# Reading a minibinder interface on a pentapeptide repeat protein

The binder covers a patch of neighbouring loops on a pentapeptide repeat-containing protein from the Terrabacteria group. The patch is rich in glycine, which leaves backbone exposed, and also includes a valine and several charged side chains.

Target sequence: MAEGKTIRGHRLEPHANCAGAMLDHALLGGANLYSIDLRDASLTEANLAGAYLAEAHLAGTNLTGANLSGANLSGADLRGAKLVGADLTSANLRRANLSGARTGGANFAGARYCKTQMPDSRINDADC

Starting binder, 63 residues: SEELEKELEEFREDLERIAGRFKKMLKKKSPEEVLEEFGDYQSPEHKEVFKNFLEKLKKELNQ

This is the structural model for those sequences.
């Protein structure tokens, strides 16, 4: 069982409640954050490359400029998340909910979509 | 509308917060190339704001 990381007093591990946490620039590449609660947290310019964020609760999370390249976001709740300028290249977005997400300037090249709710709430099944 | 203008102003502020990232890209790419690479836009108005932002940054780099 992997131990969580502690950043600015927040224990970042699967199922943790980190809602509202101030985690700008956090170094979380490759971290196991399965089903973590980060609702309304701030992770601007954080490194989340390759992080395992399946089923994460990311509604309202500020991910402006974050590196999410190769992250597993399958089943994640990203409703209303701010993804301005975020790097989502090669991310797994299958079953993710991006309804209302702010995605201006984000890079989605190579991302995977199956049953994915897009920012305009349409379902994207491109990679089923 | 007033809500759209507030949303676009927030977007401008967000872009400024991460301007350094785009300045690095613009040293090697045109504003048009960067705009095309980041092609998932919320609205035509957001695209126009982003375009103007990139053009402004490119001008700053050339001075």

The binder's first helix lies across target G65, K82, V84 and G85, while the loop after its second helix meets the target stretch from R102 to F108. All structures and changes in binding described here are computed, and none has been checked by experiment.

## 1. Candidate F11Y

Binder F11, on the first helix, rests against target V84 and G104. In the F11Y variant, predicted recognition of the target is poorer than in the starting design, which remains the running best. The variant cannot be placed reliably on the target. The added hydroxyl may be costly to bury without a partner.

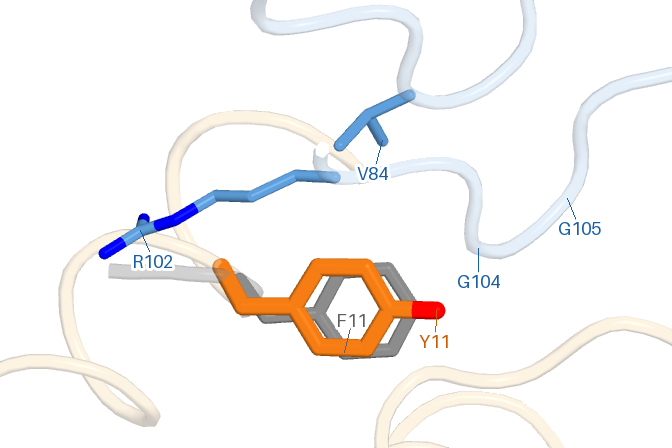
F11Y near target V84, R102, G104 and G105, with the old side chain in gray, the new one in orange and target residues in blue. In every panel, a dashed line is a polar contact in that particular model; only those that persist from model to model count as bonds in the text.

## 2. Candidate F38A

In the binder's loop, F38 lies over target G105, A106 and N107. As far as predicted binding goes, F38A is beneficial, and it is carried forward. A38 touches only G105, but neighbouring binder G39 gains a backbone-to-backbone hydrogen bond with target A106. Removing the ring probably lets the two main chains approach.

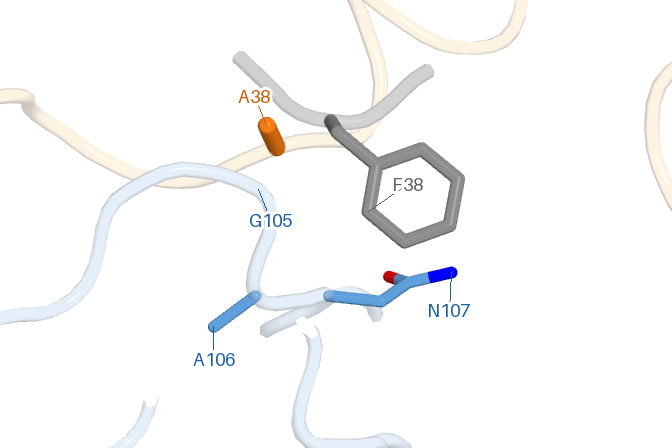
F38A beside target G105, A106 and N107.

## 3. Candidate F22L

Binder F22, on the first helix, only grazes target G85 and G105. As a variant of the running best, F22L is predicted to be a far weaker binder and is dropped. No dependable pose emerges, and such light contacts do not explain the loss. The ring may help support the binder's own fold.

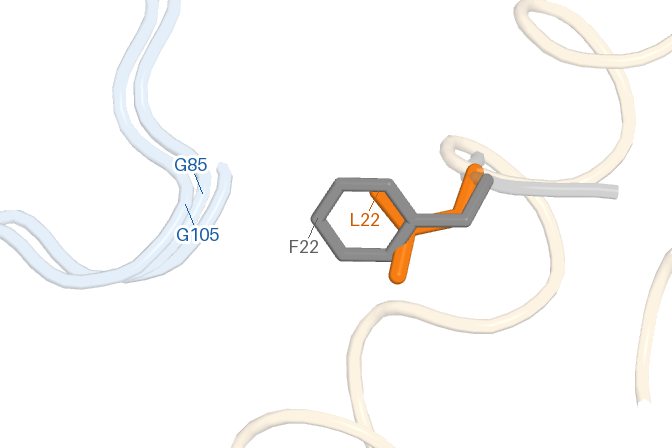
F22L with target G85 and G105.

## 4. Candidate I18Y with G39V

Binder I18, on the first helix, nestles among target E45, T64, G65 and G85, while binder G39 bonds to the backbone of target A106. What this pair does in the model is sharply reduce binding, so neither replacement is kept. The bound arrangement is uncertain. Either larger side chain could crowd a close contact, but this candidate cannot separate their effects.

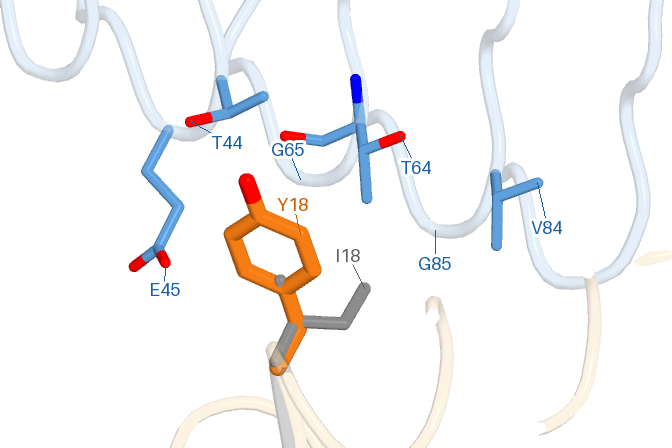
I18Y, with the variant laid onto the earlier design's pose, among target T44, E45, T64, G65, V84 and G85.

## 5. Candidate L15I with E37R

Binder L15, on the first helix, brushes target V84, and E37, on the second, hydrogen-bonds to target N107. If these replacements are introduced, binding is expected to weaken, and the running best stands. I15 keeps the light contact, while R37 skims target A106 through A109 without the hydrogen bond. That loss is a plausible cause, although the branched isoleucine may also suit the helix less well.

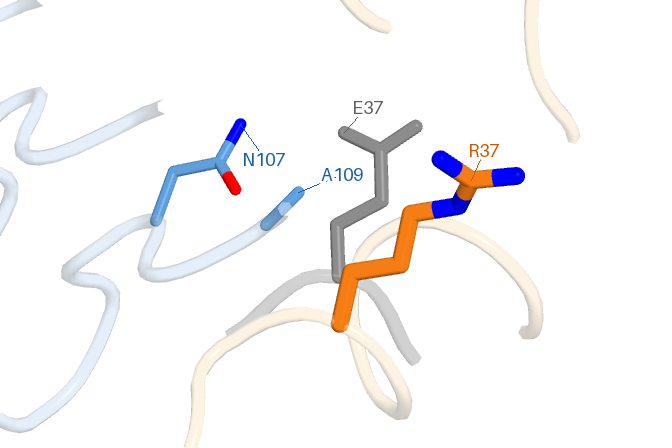
E37R near target N107 and A109.

## 6. Candidate D40G with Y41F

In the binder's loop, D40 makes glancing contact with target T103, as Y41 does with target G105. In the double variant, predicted recognition is greatly improved, and both replacements join F38A in the running best.

The G40 backbone now hydrogen-bonds to target T103 and to the backbone of G104, and F41 settles against G104 and G105. Binder G39 adds a backbone bond with target G105, while binder Q42 leaves target R102. Glycine's flexibility and a less polar ring may together let the loop lie closer, though neither replacement can be credited alone.

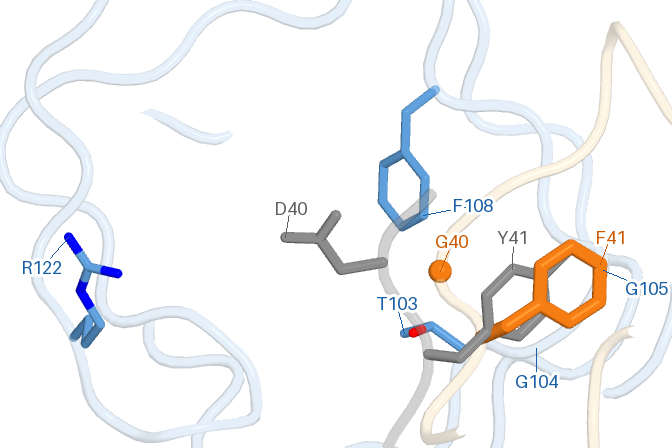
D40G and Y41F with target T103, G104, G105, F108 and R122.

## 7. Candidate F11L

Binder F11 still covers target V84 and G104. For modelled binding, F11L is strongly detrimental and is set aside. L11 reaches only V84, and the backbone bonds from binder G39 to target G105 and from binder G40 to target G104 disappear. Binder E37 and Q42 regain contact with target N107 and R102, respectively, without making up the loss. The ring's reach to G104 seems to help seat the loop.

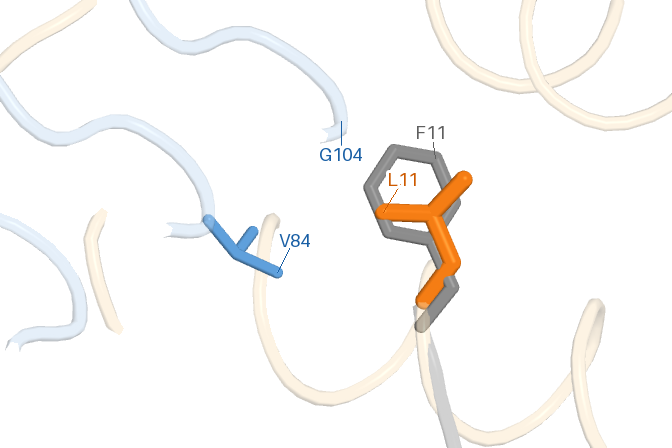
F11L against target V84 and G104.

## 8. Candidate I18N

Binder I18 sits against target E45, T64, G65 and G85. Compared with the running best, I18N is computed to be a much weaker binder and is not retained. There is no trustworthy pose to inspect. A polar amide is probably a poor substitute for a hydrocarbon side chain here, since it must shed water to pack.

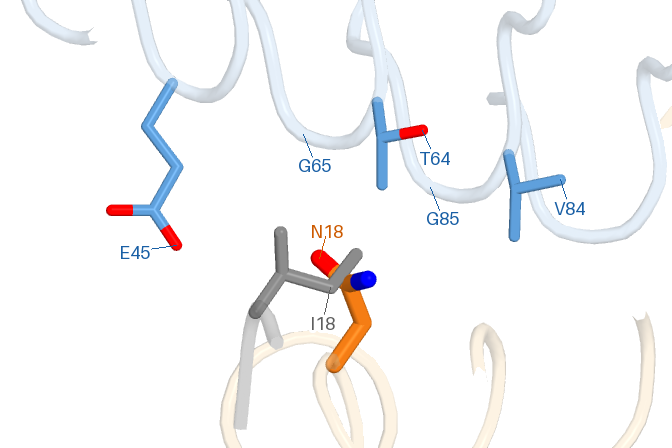
I18N among target E45, T64, G65, V84 and G85.

## 9. Candidate I18Y

Tyrosine now replaces binder I18 on its own, at the same contact with target E45, T64, G65 and G85. What I18Y does, basically, is cut predicted binding severely, so isoleucine stays. The model finds no reliable placement. Taken with I18N, this suggests a site suited to a compact, nonpolar side chain.

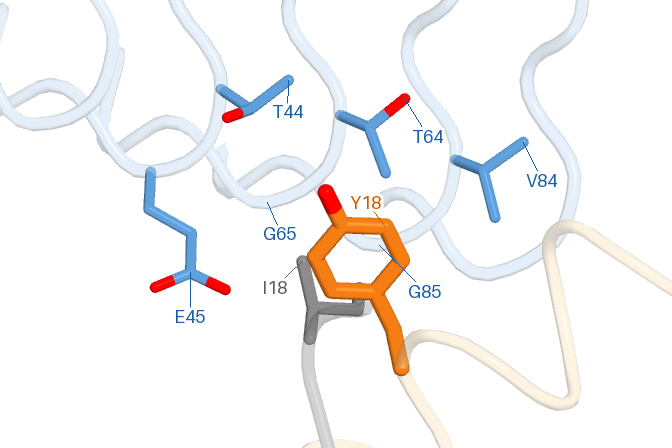
I18Y with target T44, E45, T64, G65, V84 and G85.

## 10. Candidate F11W

This replacement enlarges the ring of binder F11, which contacts target V84 and G104. If F11W is introduced, binding is predicted to weaken greatly, and the running best is unchanged. No convincing complex is obtained. With tyrosine and leucine also falling short, the site appears to favor phenylalanine's particular size and flat, nonpolar shape.

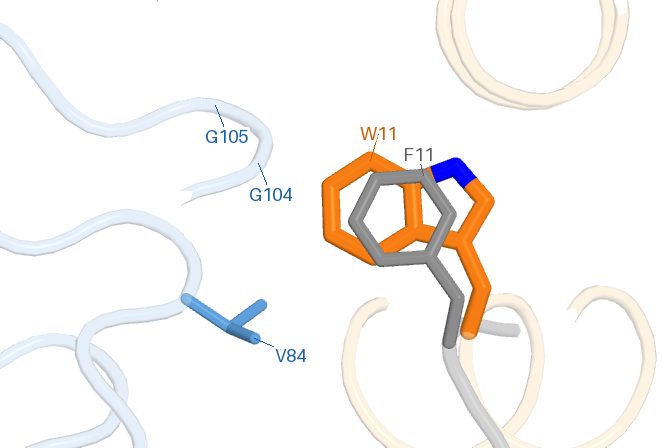
F11W beside target V84, G104 and G105.

## 11. Candidate F11W with R17E

Binder F11 lies on target V84 and G104, and R17, further along the helix, holds a positive charge near that of target K82. In this variant, modelled recognition is far poorer than in the running best, and the pair is dropped. Its position on the target is unresolved. Glutamate could in principle attract K82, but any such benefit fails to rescue a design carrying F11W.

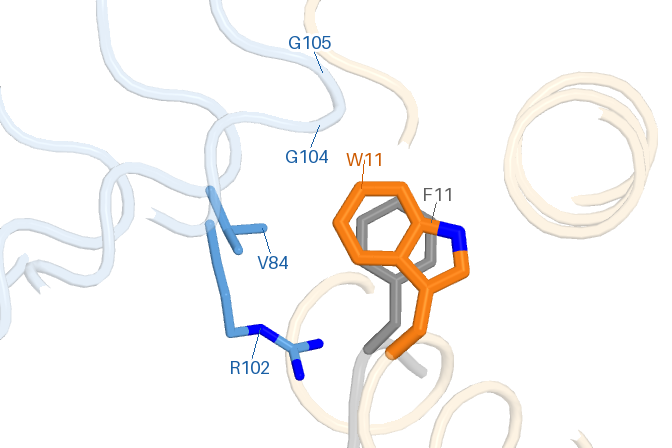
F11W near target V84, R102, G104 and G105.

## 12. Candidate R21P

Binder R21, on the first helix, leans on target G65 and hydrogen-bonds to the backbone of G85. As far as computed binding goes, R21P is detrimental and is not kept. P21 touches target E45 instead. Proline cannot donate the lost hydrogen bond and tends to distort helices, either of which could account for the result.

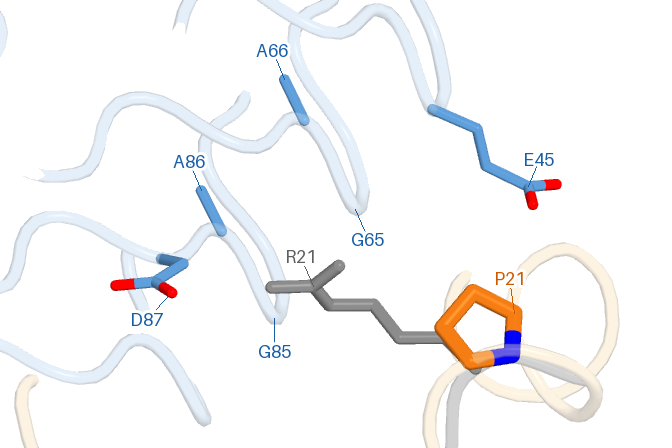
R21P with target E45, G65, A66, G85, A86 and D87.

## 13. Candidate F22Y with G40F

In the running best, binder F22 rests on target G85, and binder G40 bonds through its backbone to target T103 and G104. The double variant is predicted to be a weaker binder and is set aside.

Y22 hydrogen-bonds to the backbone of target G105. F40 keeps the T103 bond and reaches target F108, M118 and P119, while binder Q42 returns to target R102. However, the loop's backbone bonds to G104 and G105 are lost, which may outweigh the added contacts.

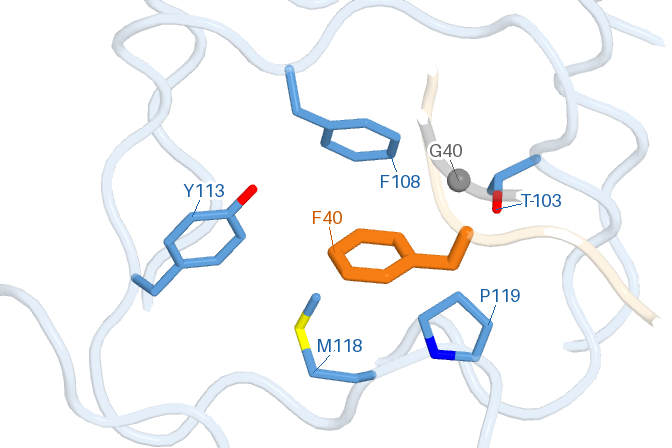
G40F among target T103, F108, Y113, M118 and P119.

## 14. Candidate F22S with G39Y

Binder F22 contacts target G85, and binder G39 pairs with the backbone of target G105 and A106. What these replacements do is greatly reduce predicted binding, so both are discarded. No pose is secure enough to interpret. Serine may leave a gap where the ring sits, and tyrosine may obstruct the loop's approach.

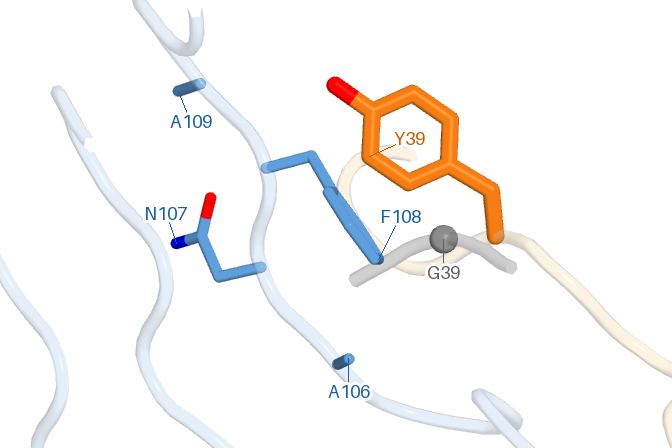
G39Y beside target A106, N107, F108 and A109.

## 15. Candidate R21K

Binder R21 touches target G65 and donates a hydrogen bond to the G85 backbone. If R21K is introduced, binding is expected to improve, and this candidate becomes the running best. K21 preserves those contacts and adds a hydrogen bond to the backbone of target G65. Its compact amino group probably fits between the neighbouring loops better than arginine's broad tip.

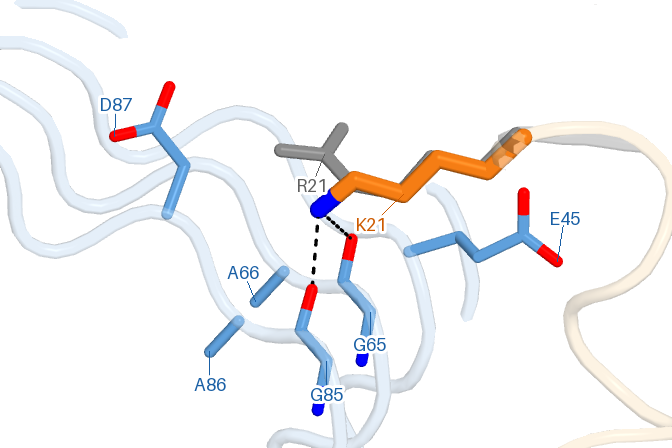
R21K near target E45, G65, A66, G85, A86 and D87.

## 16. Candidate F41D

Binder F41 lies against target G104 and G105. In the F41D variant, predicted recognition is much poorer than in the running best, so phenylalanine stays. D41 merely brushes target R122. Binder G39 loses its bonds to target G105 and A106, and G40 its bond to target T103, although binder Q42 now touches G104 and bonds to the G105 backbone. The ring likely holds the loop in position for backbone pairing.

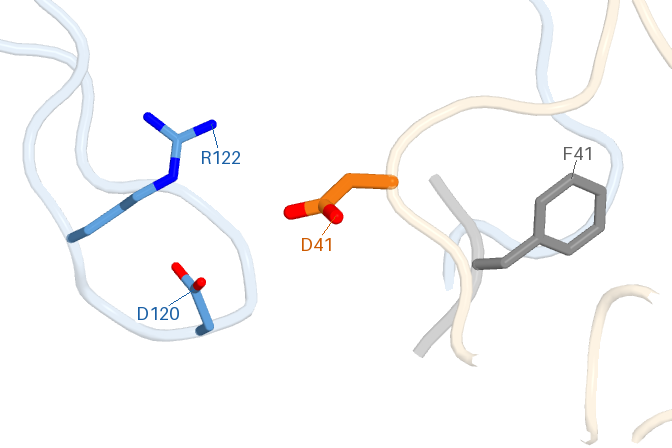
F41D, with the old binder laid onto the new pose, near target D120 and R122.

## 17. Candidate G39S with G40H

Binder G39 and G40 bond through their backbones along target T103 to A106. For predicted binding, this pair of replacements is detrimental, and the glycines remain.

S39 keeps the A106 bond but loses that to G105, while H40 keeps the T103 bond but loses that to G104. H40 also contacts target F108 and M118 and hydrogen-bonds to Y113, and binder Q42 meets target R102 and the G104 backbone. Again, new side-chain contacts seem a poor trade for main-chain pairing.

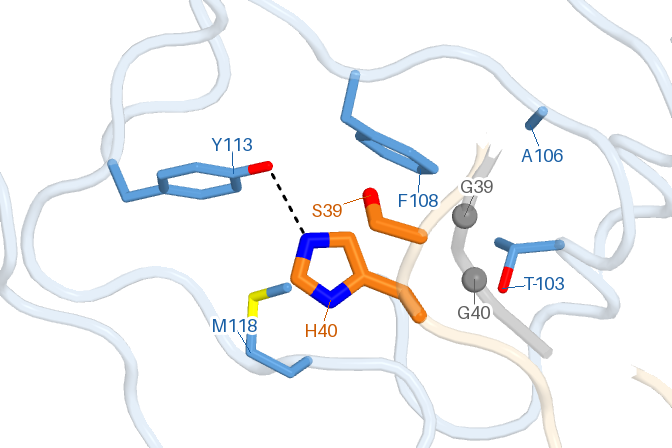
G39S and G40H with target T103, A106, F108, Y113 and M118.

## 18. Candidate F22L with F41L

Binder F22 covers target G85, and binder F41 covers target G104 and G105. As a variant of the running best, this candidate is modelled as a far weaker binder and is dropped. It has no reliable bound pose. F22L alone is very costly in candidate 3, so the loss says little about F41L itself.

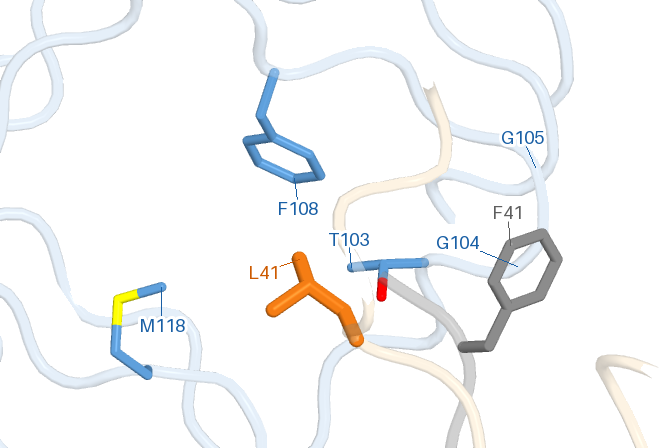
F41L beside target T103, G104, G105, F108 and M118.

## What this target wants from a binder

The best design in the series is candidate 15, which carries F38A, D40G, Y41F and R21K. It is predicted to bind far better than the start, and its interface is modelled with confidence.

Final sequence: SEELEKELEEFREDLERIAGKFKKMLKKKSPEEVLEEAGGFQSPEHKEVFKNFLEKLKKELNQ

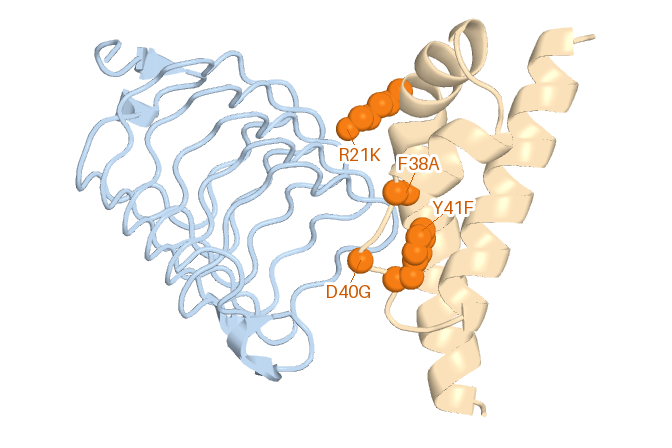
The whole final complex, with the target in pale blue, the binder in pale orange and side chains that differ from the start as orange spheres.

On the binder's first helix, the predictions favor closely fitted nonpolar side chains: phenylalanine at 11 over target V84 and G104, isoleucine at 18 against G65 and G85, and phenylalanine at 22 on G85. Lysine at 21 is preferred for reaching the backbone of those last two glycines. Binder D14 forms a salt bridge with target K82, and binder L15 and F50 rest on target V84 and G105, respectively, though no candidate isolates their contributions.

In the binder's loop, the predictions favor a small residue at 38, glycines at 39 and 40, and phenylalanine at 41, a combination that lays the main chain along target T103 to A106.

They disfavor resizing or adding polarity to the side chains at 11 and 18, shrinking the side chain at 22, proline at 21 and aspartate at 41. Every candidate that replaces a loop glycine also fares worse, though always with a second replacement present. On this glycine-rich surface, the models favor snug packing and backbone hydrogen bonds over extra side-chain contacts that displace them.